# An antibody Fv against a Spo0E-like sporulation regulatory protein

The starting design was an antibody Fv that lay across the helices of its target, a Spo0E-like sporulation regulatory protein. All structures and binding effects described here were computed, and none were measured.

Target sequence: MVDNPETIQECIEKARQRLYQIANSHTELMHPEVIRQSMILDELINEYNKAIRLNGKTPRDKSPGMR

Starting design: VH: QVQLVQSGAEVKKPGASVKVSCKAFGYTFTDDFIHWVRQAPGQGLEWVGWIDPYSGNTNYAQKFQGRVTMTRDTSISTAYMELSRLRSDDTAVYYCARLSSRGLPFTIWGQGTMVTVSS VL: DIQMTQSPSSVSASVGDRVTIACRASESIANVLNWYQQRPGKAPQLLIYAASKLASGVPSRFSGSGSGTDFTLTINSLQPEDFATYYCQQDLDEPLTFGGGTKLEIK

Computed backbone of the complex, before any changes:
Amino acid sequence: MVDNPETIQECIEKARQRLYQIANSHTELMHPEVIRQSMILDELINEYNKAIRLNGKTPRDKSPGMR
Amino acid sequence: QVQLVQSGAEVKKPGASVKVSCKAFGYTFTDDFIHWVRQAPGQGLEWVGWIDPYSGNTNYAQKFQGRVTMTRDTSISTAYMELSRLRSDDTAVYYCARLSSRGLPFTIWGQGTMVTVSS
Amino acid sequence: DIQMTQSPSSVSASVGDRVTIACRASESIANVLNWYQQRPGKAPQLLIYAASKLASGVPSRFSGSGSGTDFTLTINSLQPEDFATYYCQQDLDEPLTFGGGTKLEIK
Repeated sequence: MVDNPETIQECIEKARQRLYQIANSHTELMHPEVIRQSMILDELINEYNKAIRLNGKTPRDKSPGMR
Repeated sequence: QVQLVQSGAEVKKPGASVKVSCKAFGYTFTDDFIHWVRQAPGQGLEWVGWIDPYSGNTNYAQKFQGRVTMTRDTSISTAYMELSRLRSDDTAVYYCARLSSRGLPFTIWGQGTMVTVSS
Repeated sequence: DIQMTQSPSSVSASVGDRVTIACRASESIANVLNWYQQRPGKAPQLLIYAASKLASGVPSRFSGSGSGTDFTLTINSLQPEDFATYYCQQDLDEPLTFGGGTKLEIK
């Protein structure tokens, strides 16, 4: 059973904030910390889309972005 | 081939400071964060924080803020963690660790440094 | 901070047994959970990331499941080398936090 979409969005926001902190320290795309954080975000977006489908909603491409 | 090698065991009195070193081999030292994780005897793991060796920027767990200082010397590929105002409950093995080059969680660990704080 | 609770704190089992270890987060971490194995006197080693993905070189007898707050590590058909301590760790938010560990002992 997946979390509800609102809870996953909160996790996405935490992951985004952590990426900003890493990016302020070092910003190379191949940096292992950036890679880890990108993978975490990708997994969370996938969980969000899964949760939207299970709740009867049509998924939008609502990537939170890697800003 | 990638390896983190730490300084030897330390015995300290309460109120003192300790500085543990972590020397990197087999990769470009400034390409990765160094994290510090400690483990009290018979207890679990506790994250202390990280240093970015490229910039010198750090992030500490709030529990250690004000007592821990992480530094590095890029000329010798070595990271340091200094913990001040030591107490008996700071007795632990202190590990340095890094991610894999592919961004997997802590896959490369130093051998650990035992720090004993006794009165 | 996100607190991680493991149960049981220890378990005795025989070679060939199936063992399940539980981990609970104090708030939802979705699937952002790692599992580590630590043999006596050694540093931890990564077993599982993203709740269910095996790290490179980890035998298929290890599996992970769960999402949200409740997670499990399962070891099918225990081998002698599996007698160690296991830790879960949330990787969603700093400070990174670990469970208290589960020691797996030979019966």

Residues are numbered sequentially along each chain, without an antibody numbering scheme.

The heavy chain covered the target's loop around H26 and H31 and the flanking helix ends, with heavy-chain F33 against I22, S25, H31 and E33. In the middle of the site, light-chain D91 formed salt bridges with target R18 and R36. Farther along, CDR-L1 lay over target C11, I40 and L44, while light-chain E27 and K53 paired with target K14 and E43, respectively.

## The CDR3 loops and CDR-H2

Trial 1 combined heavy-chain S100H with light-chain D93G. The serine had grazed target P32, and the aspartate had rested against target K14. The variant ranked far lower than the start. It could not be placed confidently, so no contacts explain the result, though crowding by histidine or a loop loosened by glycine is plausible.

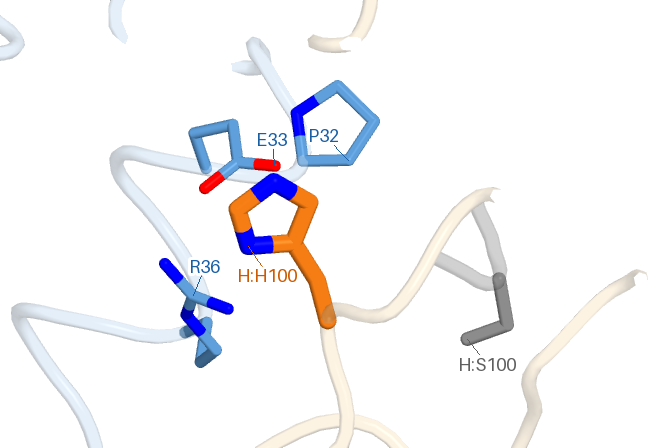
Heavy-chain S100H, overlaid on the earlier design's pose, with the old side chain gray, the new one orange, and target P32, E33 and R36 blue. Throughout, dashed lines are the polar contacts of just the one model drawn; only those that persist from model to model count as bonds in the text.

Trial 2 made heavy-chain D52L and Y54A and light-chain E94W. D52 had hydrogen-bonded to target S25, Y54 had leaned on target H26, and E94 had formed a salt bridge with target R18. Predicted affinity decreased. Leucine lay against S25 and H26 and tryptophan against R18 and I22, while alanine made no steady contact. The added nonpolar surface probably did not repay the lost polar bonds and ring contact.

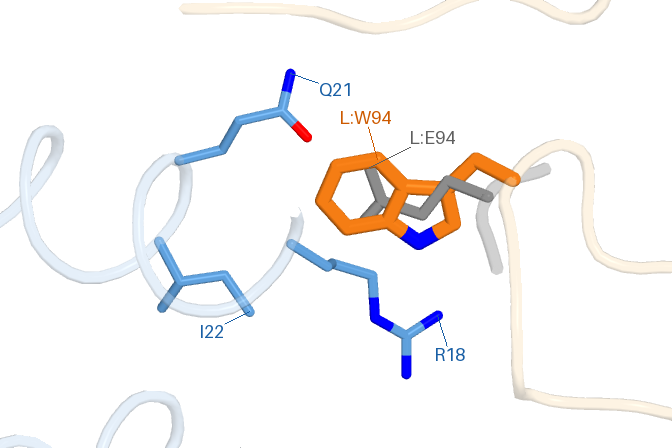
Light-chain E94W beside target R18, Q21 and I22.

In trial 3, heavy-chain L99F and G103N came with light-chain L96D. L99 had nestled against target P32, E33 and R36; G103 had skimmed P32, I35, R36 and M39; and L96 had just reached R18. This design was less likely to bind, by the model. The aspartate gained a salt bridge to R18, but phenylalanine only brushed R36, asparagine added little, and heavy-chain H35 lost its hydrogen bond to target E33. The ring may have fitted poorly in leucine's place.

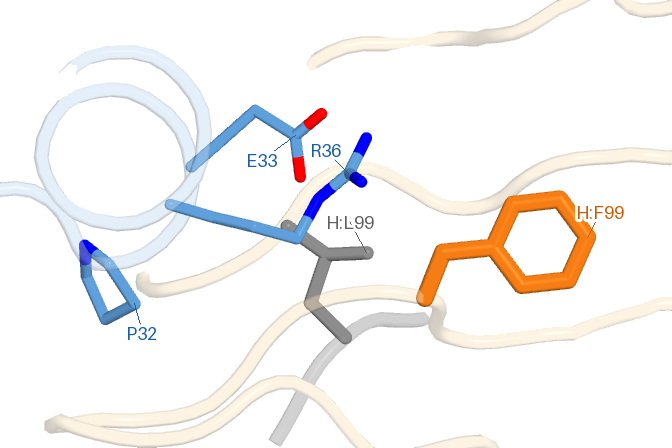
Heavy-chain L99F with target P32, E33 and R36.

Trial 4 paired heavy-chain D52N, at the hydrogen bond to target S25, with heavy-chain G103N, near target I35. The pair was predicted to diminish binding greatly, and the start remained the current lead. With no reliable bound structure, the cause was unclear.

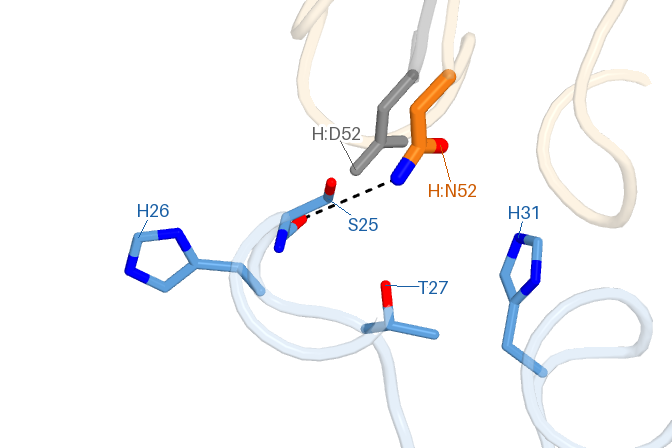
Heavy-chain D52N near target S25, H26, T27 and H31.

## CDR-L1 and the helical face

Trial 5 introduced light-chain S28H and N31H. The serine had hydrogen-bonded to target D3, and the asparagine had lightly touched target E43, L44 and E47. Predicted affinity was essentially unchanged, and neither substitution was kept. Light-chain H28 preserved the D3 bond and reached target T7, while light-chain H31 bonded to E47. Losses elsewhere, including the contact of light-chain A30 with target C11, may have offset these gains.

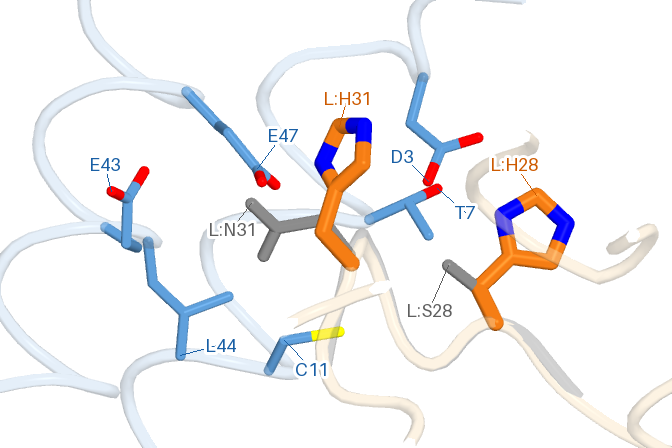
Light-chain S28H and N31H with target D3, T7, C11, E43, L44 and E47.

Trial 6 made heavy-chain D32Y and light-chain A30V, whose original side chains had sat against target P32 and C11, respectively. The variant ranked higher and became the current lead, carrying both forward. Tyrosine stayed on P32, whereas valine now met target I8, L44 and E47 as well as C11. A branched side chain plausibly filled this largely nonpolar patch between the helices better than a methyl group, although its effect was not separated from the tyrosine's.

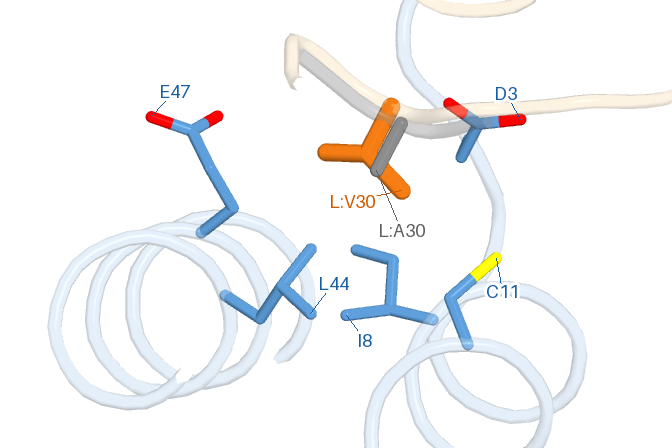
Light-chain A30V among target D3, I8, C11, L44 and E47.

## The target's loop and central arginines

Trial 7 brought heavy-chain Y54Q and the light-chain framework substitution Y49W. Y54 had covered target H26, and Y49 had made glancing contact with target R36 and M39. The design ranked about level with the current lead, which stayed. Glutamine hydrogen-bonded to target T27 and tryptophan settled on M39, suggesting an exchange of similarly useful contacts.

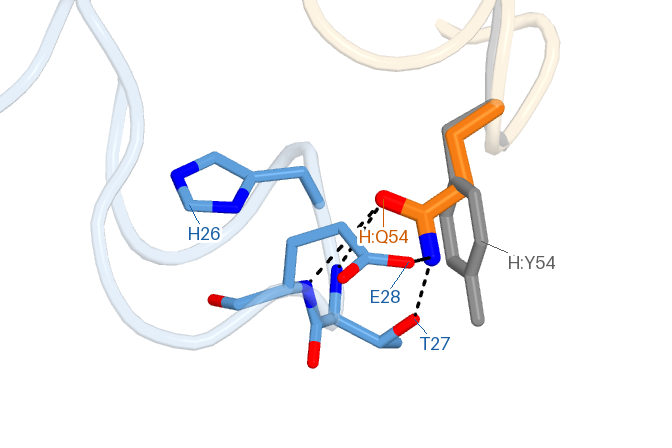
Heavy-chain Y54Q beside target H26, T27 and E28.

Trial 8 joined heavy-chain Y54N and R102P to light-chain D93V. On the target, Y54 had contacted H26, R102 had brushed I35 and M39, and D93 had contacted K14. Together the substitutions were predicted to diminish binding. Proline lay against target P32 and I35, and valine kept K14, but asparagine scarcely reached H26. Hydrogen bonds from heavy-chain D52 and S55 to target S25 disappeared, as did one from light-chain N34 to target R36, so shifted loops may have been responsible.

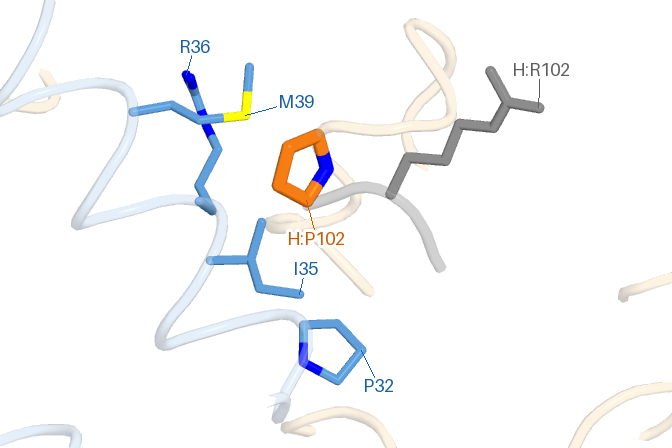
Heavy-chain R102P with target P32, I35, R36 and M39.

Heavy-chain Y54Q returned in trial 9 with light-chain D91L, which replaced the aspartate bridging target R18 and R36. Predicted affinity decreased sharply, and the model found no convincing placement. Because Y54Q had been tolerated in trial 7, D91L was the likelier cause: leucine would leave the neighboring arginines without their shared countercharge.

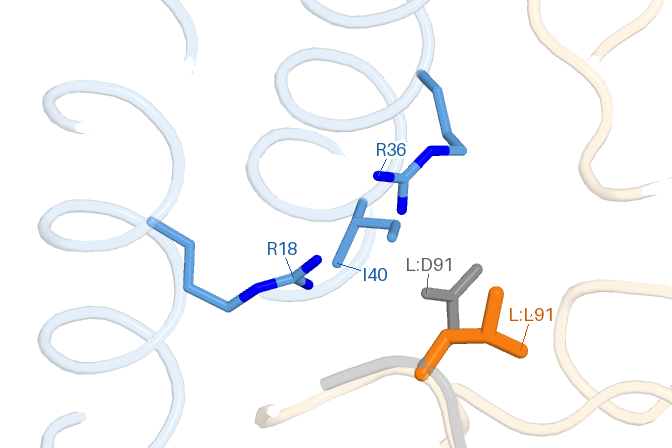
Light-chain D91L beside target R18, R36 and I40.

Trial 10 tested heavy-chain F33Y and P105G. In the current lead, F33 lay against target I22, H31 and E33, and P105 against target R36. The variant was much less likely to bind, by the model. Tyrosine hydrogen-bonded to target H26 but left I22, glycine lost R36, and the same bonds to S25 and R36 vanished as in trial 8. A displaced ring, a more flexible CDR-H3, or both could account for this.

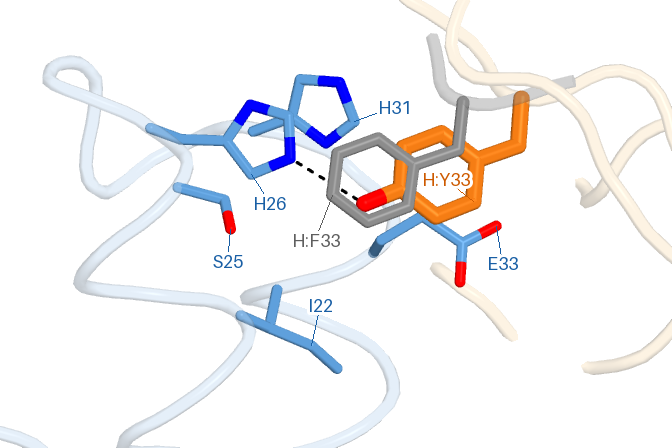
Heavy-chain F33Y among target I22, S25, H26, H31 and E33.

## The acidic edge and the heavy-chain loops

Trial 11 made light-chain N31I and D93V. N31 had only skimmed target E43, L44 and E47, and D93 had rested on target K14. The pair was predicted to boost binding, and both entered the current lead. Isoleucine lay along E43 and E47, while valine retained K14. Glutamate and lysine have hydrocarbon stems beneath their charged tips, which may explain why nonpolar partners suited them. Neither substitution was tested alone. Elsewhere, heavy-chain D31 now sat close to the like-charged target E28.

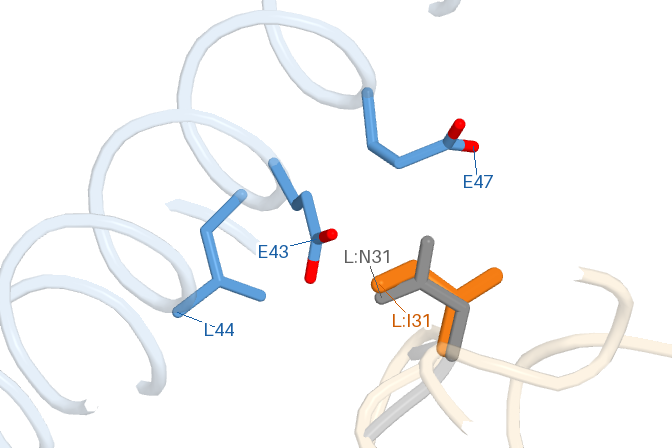
Light-chain N31I with target E43, L44 and E47.

In trial 12, heavy-chain Y54D and P105G replaced the rings that had touched target H26 and R36. The design ranked far lower. Neither new residue held a steady contact, so lost packing was a likely cause. P105G had now accompanied a large drop with different partners, which cast suspicion on it without isolating it.

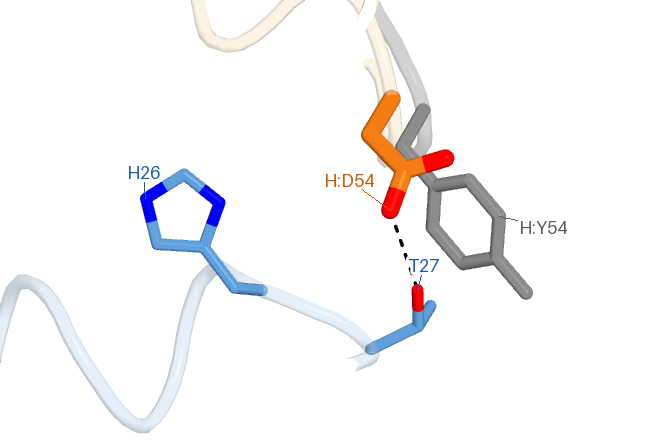
Heavy-chain Y54D near target H26 and T27.

Trial 13 combined heavy-chain G103R with light-chain S28R and L92D. G103 had grazed the target helix from P32 to M39, S28 had bonded to target D3, and L92 had covered target C11. By the model, binding became far less likely. No trustworthy pose emerged to explain why, although arginine might not fit in glycine's space, and aspartate would be a poor partner for C11.

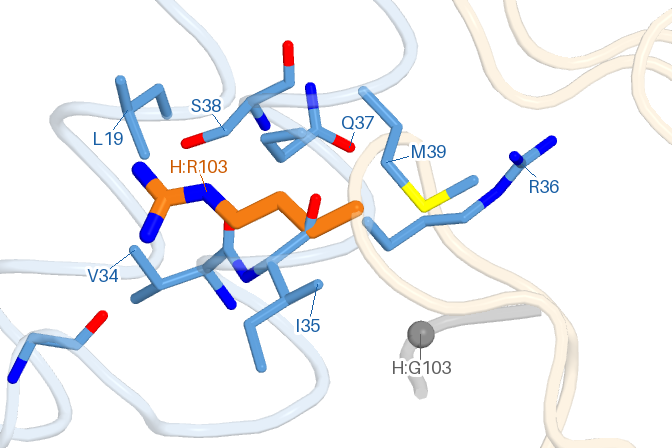
Heavy-chain G103R, overlaid on the earlier design's pose, with target residues including I35, R36 and M39.

Trial 14 revisited heavy-chain F33Y and P105G, at the contacts with target I22 and R36, and added heavy-chain I34M at a position with no steady target contact. Predicted affinity decreased steeply. Tyrosine again bonded to target H26, this time leaving both I22 and H31, and neither methionine nor glycine engaged the target. Hydrogen bonds to target E33 and S25 were also lost. Methionine apparently could not repair the disturbance seen in trial 10.

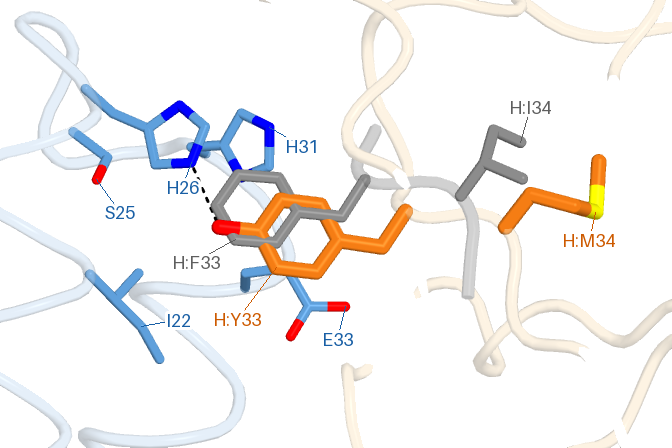
Heavy-chain F33Y and I34M with target I22, S25, H26, H31 and E33.

Trial 15 assembled heavy-chain D52N and G103N with light-chain L96D. D52 had bonded to target S25, while G103 and L96 had lightly touched the target around I35 and at R18, respectively. The variant ranked lower. N52 bonded to the S25 backbone, N103 met P32 and I35, and D96 paired with R18, but heavy-chain Y54 left target H26. These contacts explain the decline poorly, though the cost of stripping water from the new polar groups may have contributed.

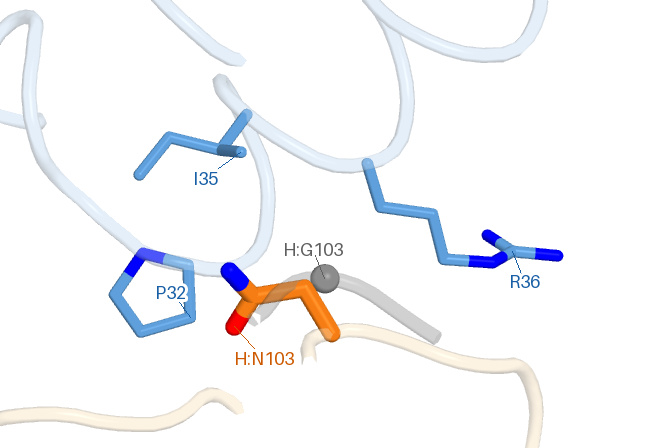
Heavy-chain G103N beside target P32, I35 and R36.

## The CDR1 loops and CDR-L2

Trial 16 applied light-chain S28G and I31T to the current lead, still that of trial 11. S28 had bonded to target D3, and I31 had lain along target E43 and E47. The substitutions were predicted to diminish binding. Glycine only brushed target T7 and C11, light-chain S67 picked up D3, and threonine hydrogen-bonded to E43. The new bonds probably did not make up for lost isoleucine packing or a looser loop.

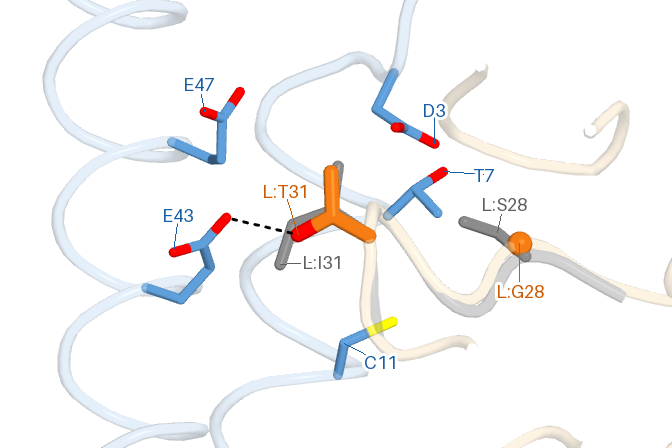
Light-chain S28G and I31T with target D3, T7, C11, E43 and E47.

Trial 17 made heavy-chain D31H and Y32S and light-chain A50N. D31 had sat near target E28 while bonding through its backbone to target H31; Y32 had rested on target P32; and A50 had just reached target E43. Predicted affinity increased, and all three were kept. Histidine preserved the backbone bond and both packed against and hydrogen-bonded to E28. Asparagine bonded to target R36, and although serine only grazed target H31 and P32, heavy-chain L99 regained P32. Relief of charge repulsion and the added bond to R36 were both plausible contributors.

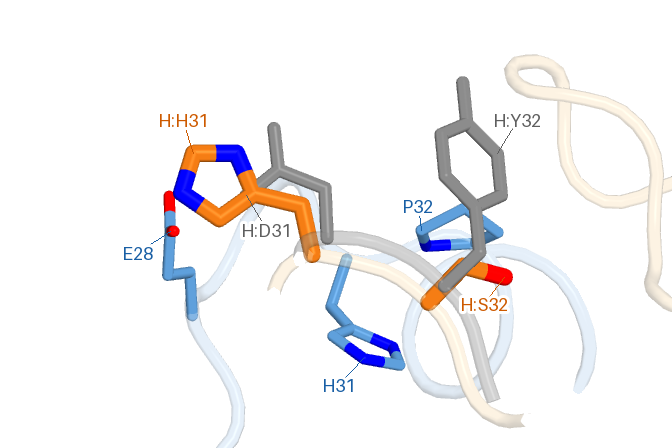
Heavy-chain D31H and Y32S beside target E28, H31 and P32.

## The whole interface

The design from trial 17 was the best overall, ranking far higher than the start with a confidently predicted interface. Relative to the start, it carried heavy-chain D31H and D32S and light-chain A30V, N31I, A50N and D93V.

Final design: VH: QVQLVQSGAEVKKPGASVKVSCKAFGYTFTHSFIHWVRQAPGQGLEWVGWIDPYSGNTNYAQKFQGRVTMTRDTSISTAYMELSRLRSDDTAVYYCARLSSRGLPFTIWGQGTMVTVSS VL: DIQMTQSPSSVSASVGDRVTIACRASESIVIVLNWYQQRPGKAPQLLIYNASKLASGVPSRFSGSGSGTDFTLTINSLQPEDFATYYCQQDLVEPLTFGGGTKLEIK

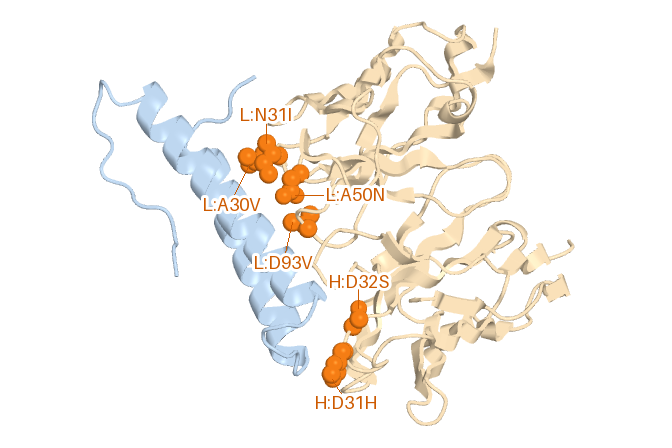
The final complex, with the target pale blue, the binder pale orange, and side chains that differ from the start as orange spheres.

At the center, the predictions favored acidic light-chain D91 and E94 against target R18, with D91 also reaching target R36 alongside the amides of light-chain N34 and N50. Heavy-chain L99 and P105 supplied compact packing around R36. More acid was not automatically useful, since both designs with light-chain L96D ranked lower despite its salt bridge.

Along the helices, they favored branched aliphatic side chains at light-chain 30, 31, 32, 92 and 93, covering target I8, C11, I40 and L44 and lying along K14, E43 and E47, with light-chain E27 and K53 providing complementary charge. Around the target's loop, they favored phenylalanine at heavy-chain 33, histidine at 35 bonding to target E33, aspartate at 52, and a non-acidic hydrogen-bonding partner for target E28 at 31. Heavy-chain 54 appeared to need the reach of tyrosine or glutamine.

Because substitutions always came in groups, the warnings are inferences. The predictions argued against removing the charge of light-chain D91, putting glycine at contacting loop positions, enlarging heavy-chain G103, and giving up established packing to gain a hydrogen bond.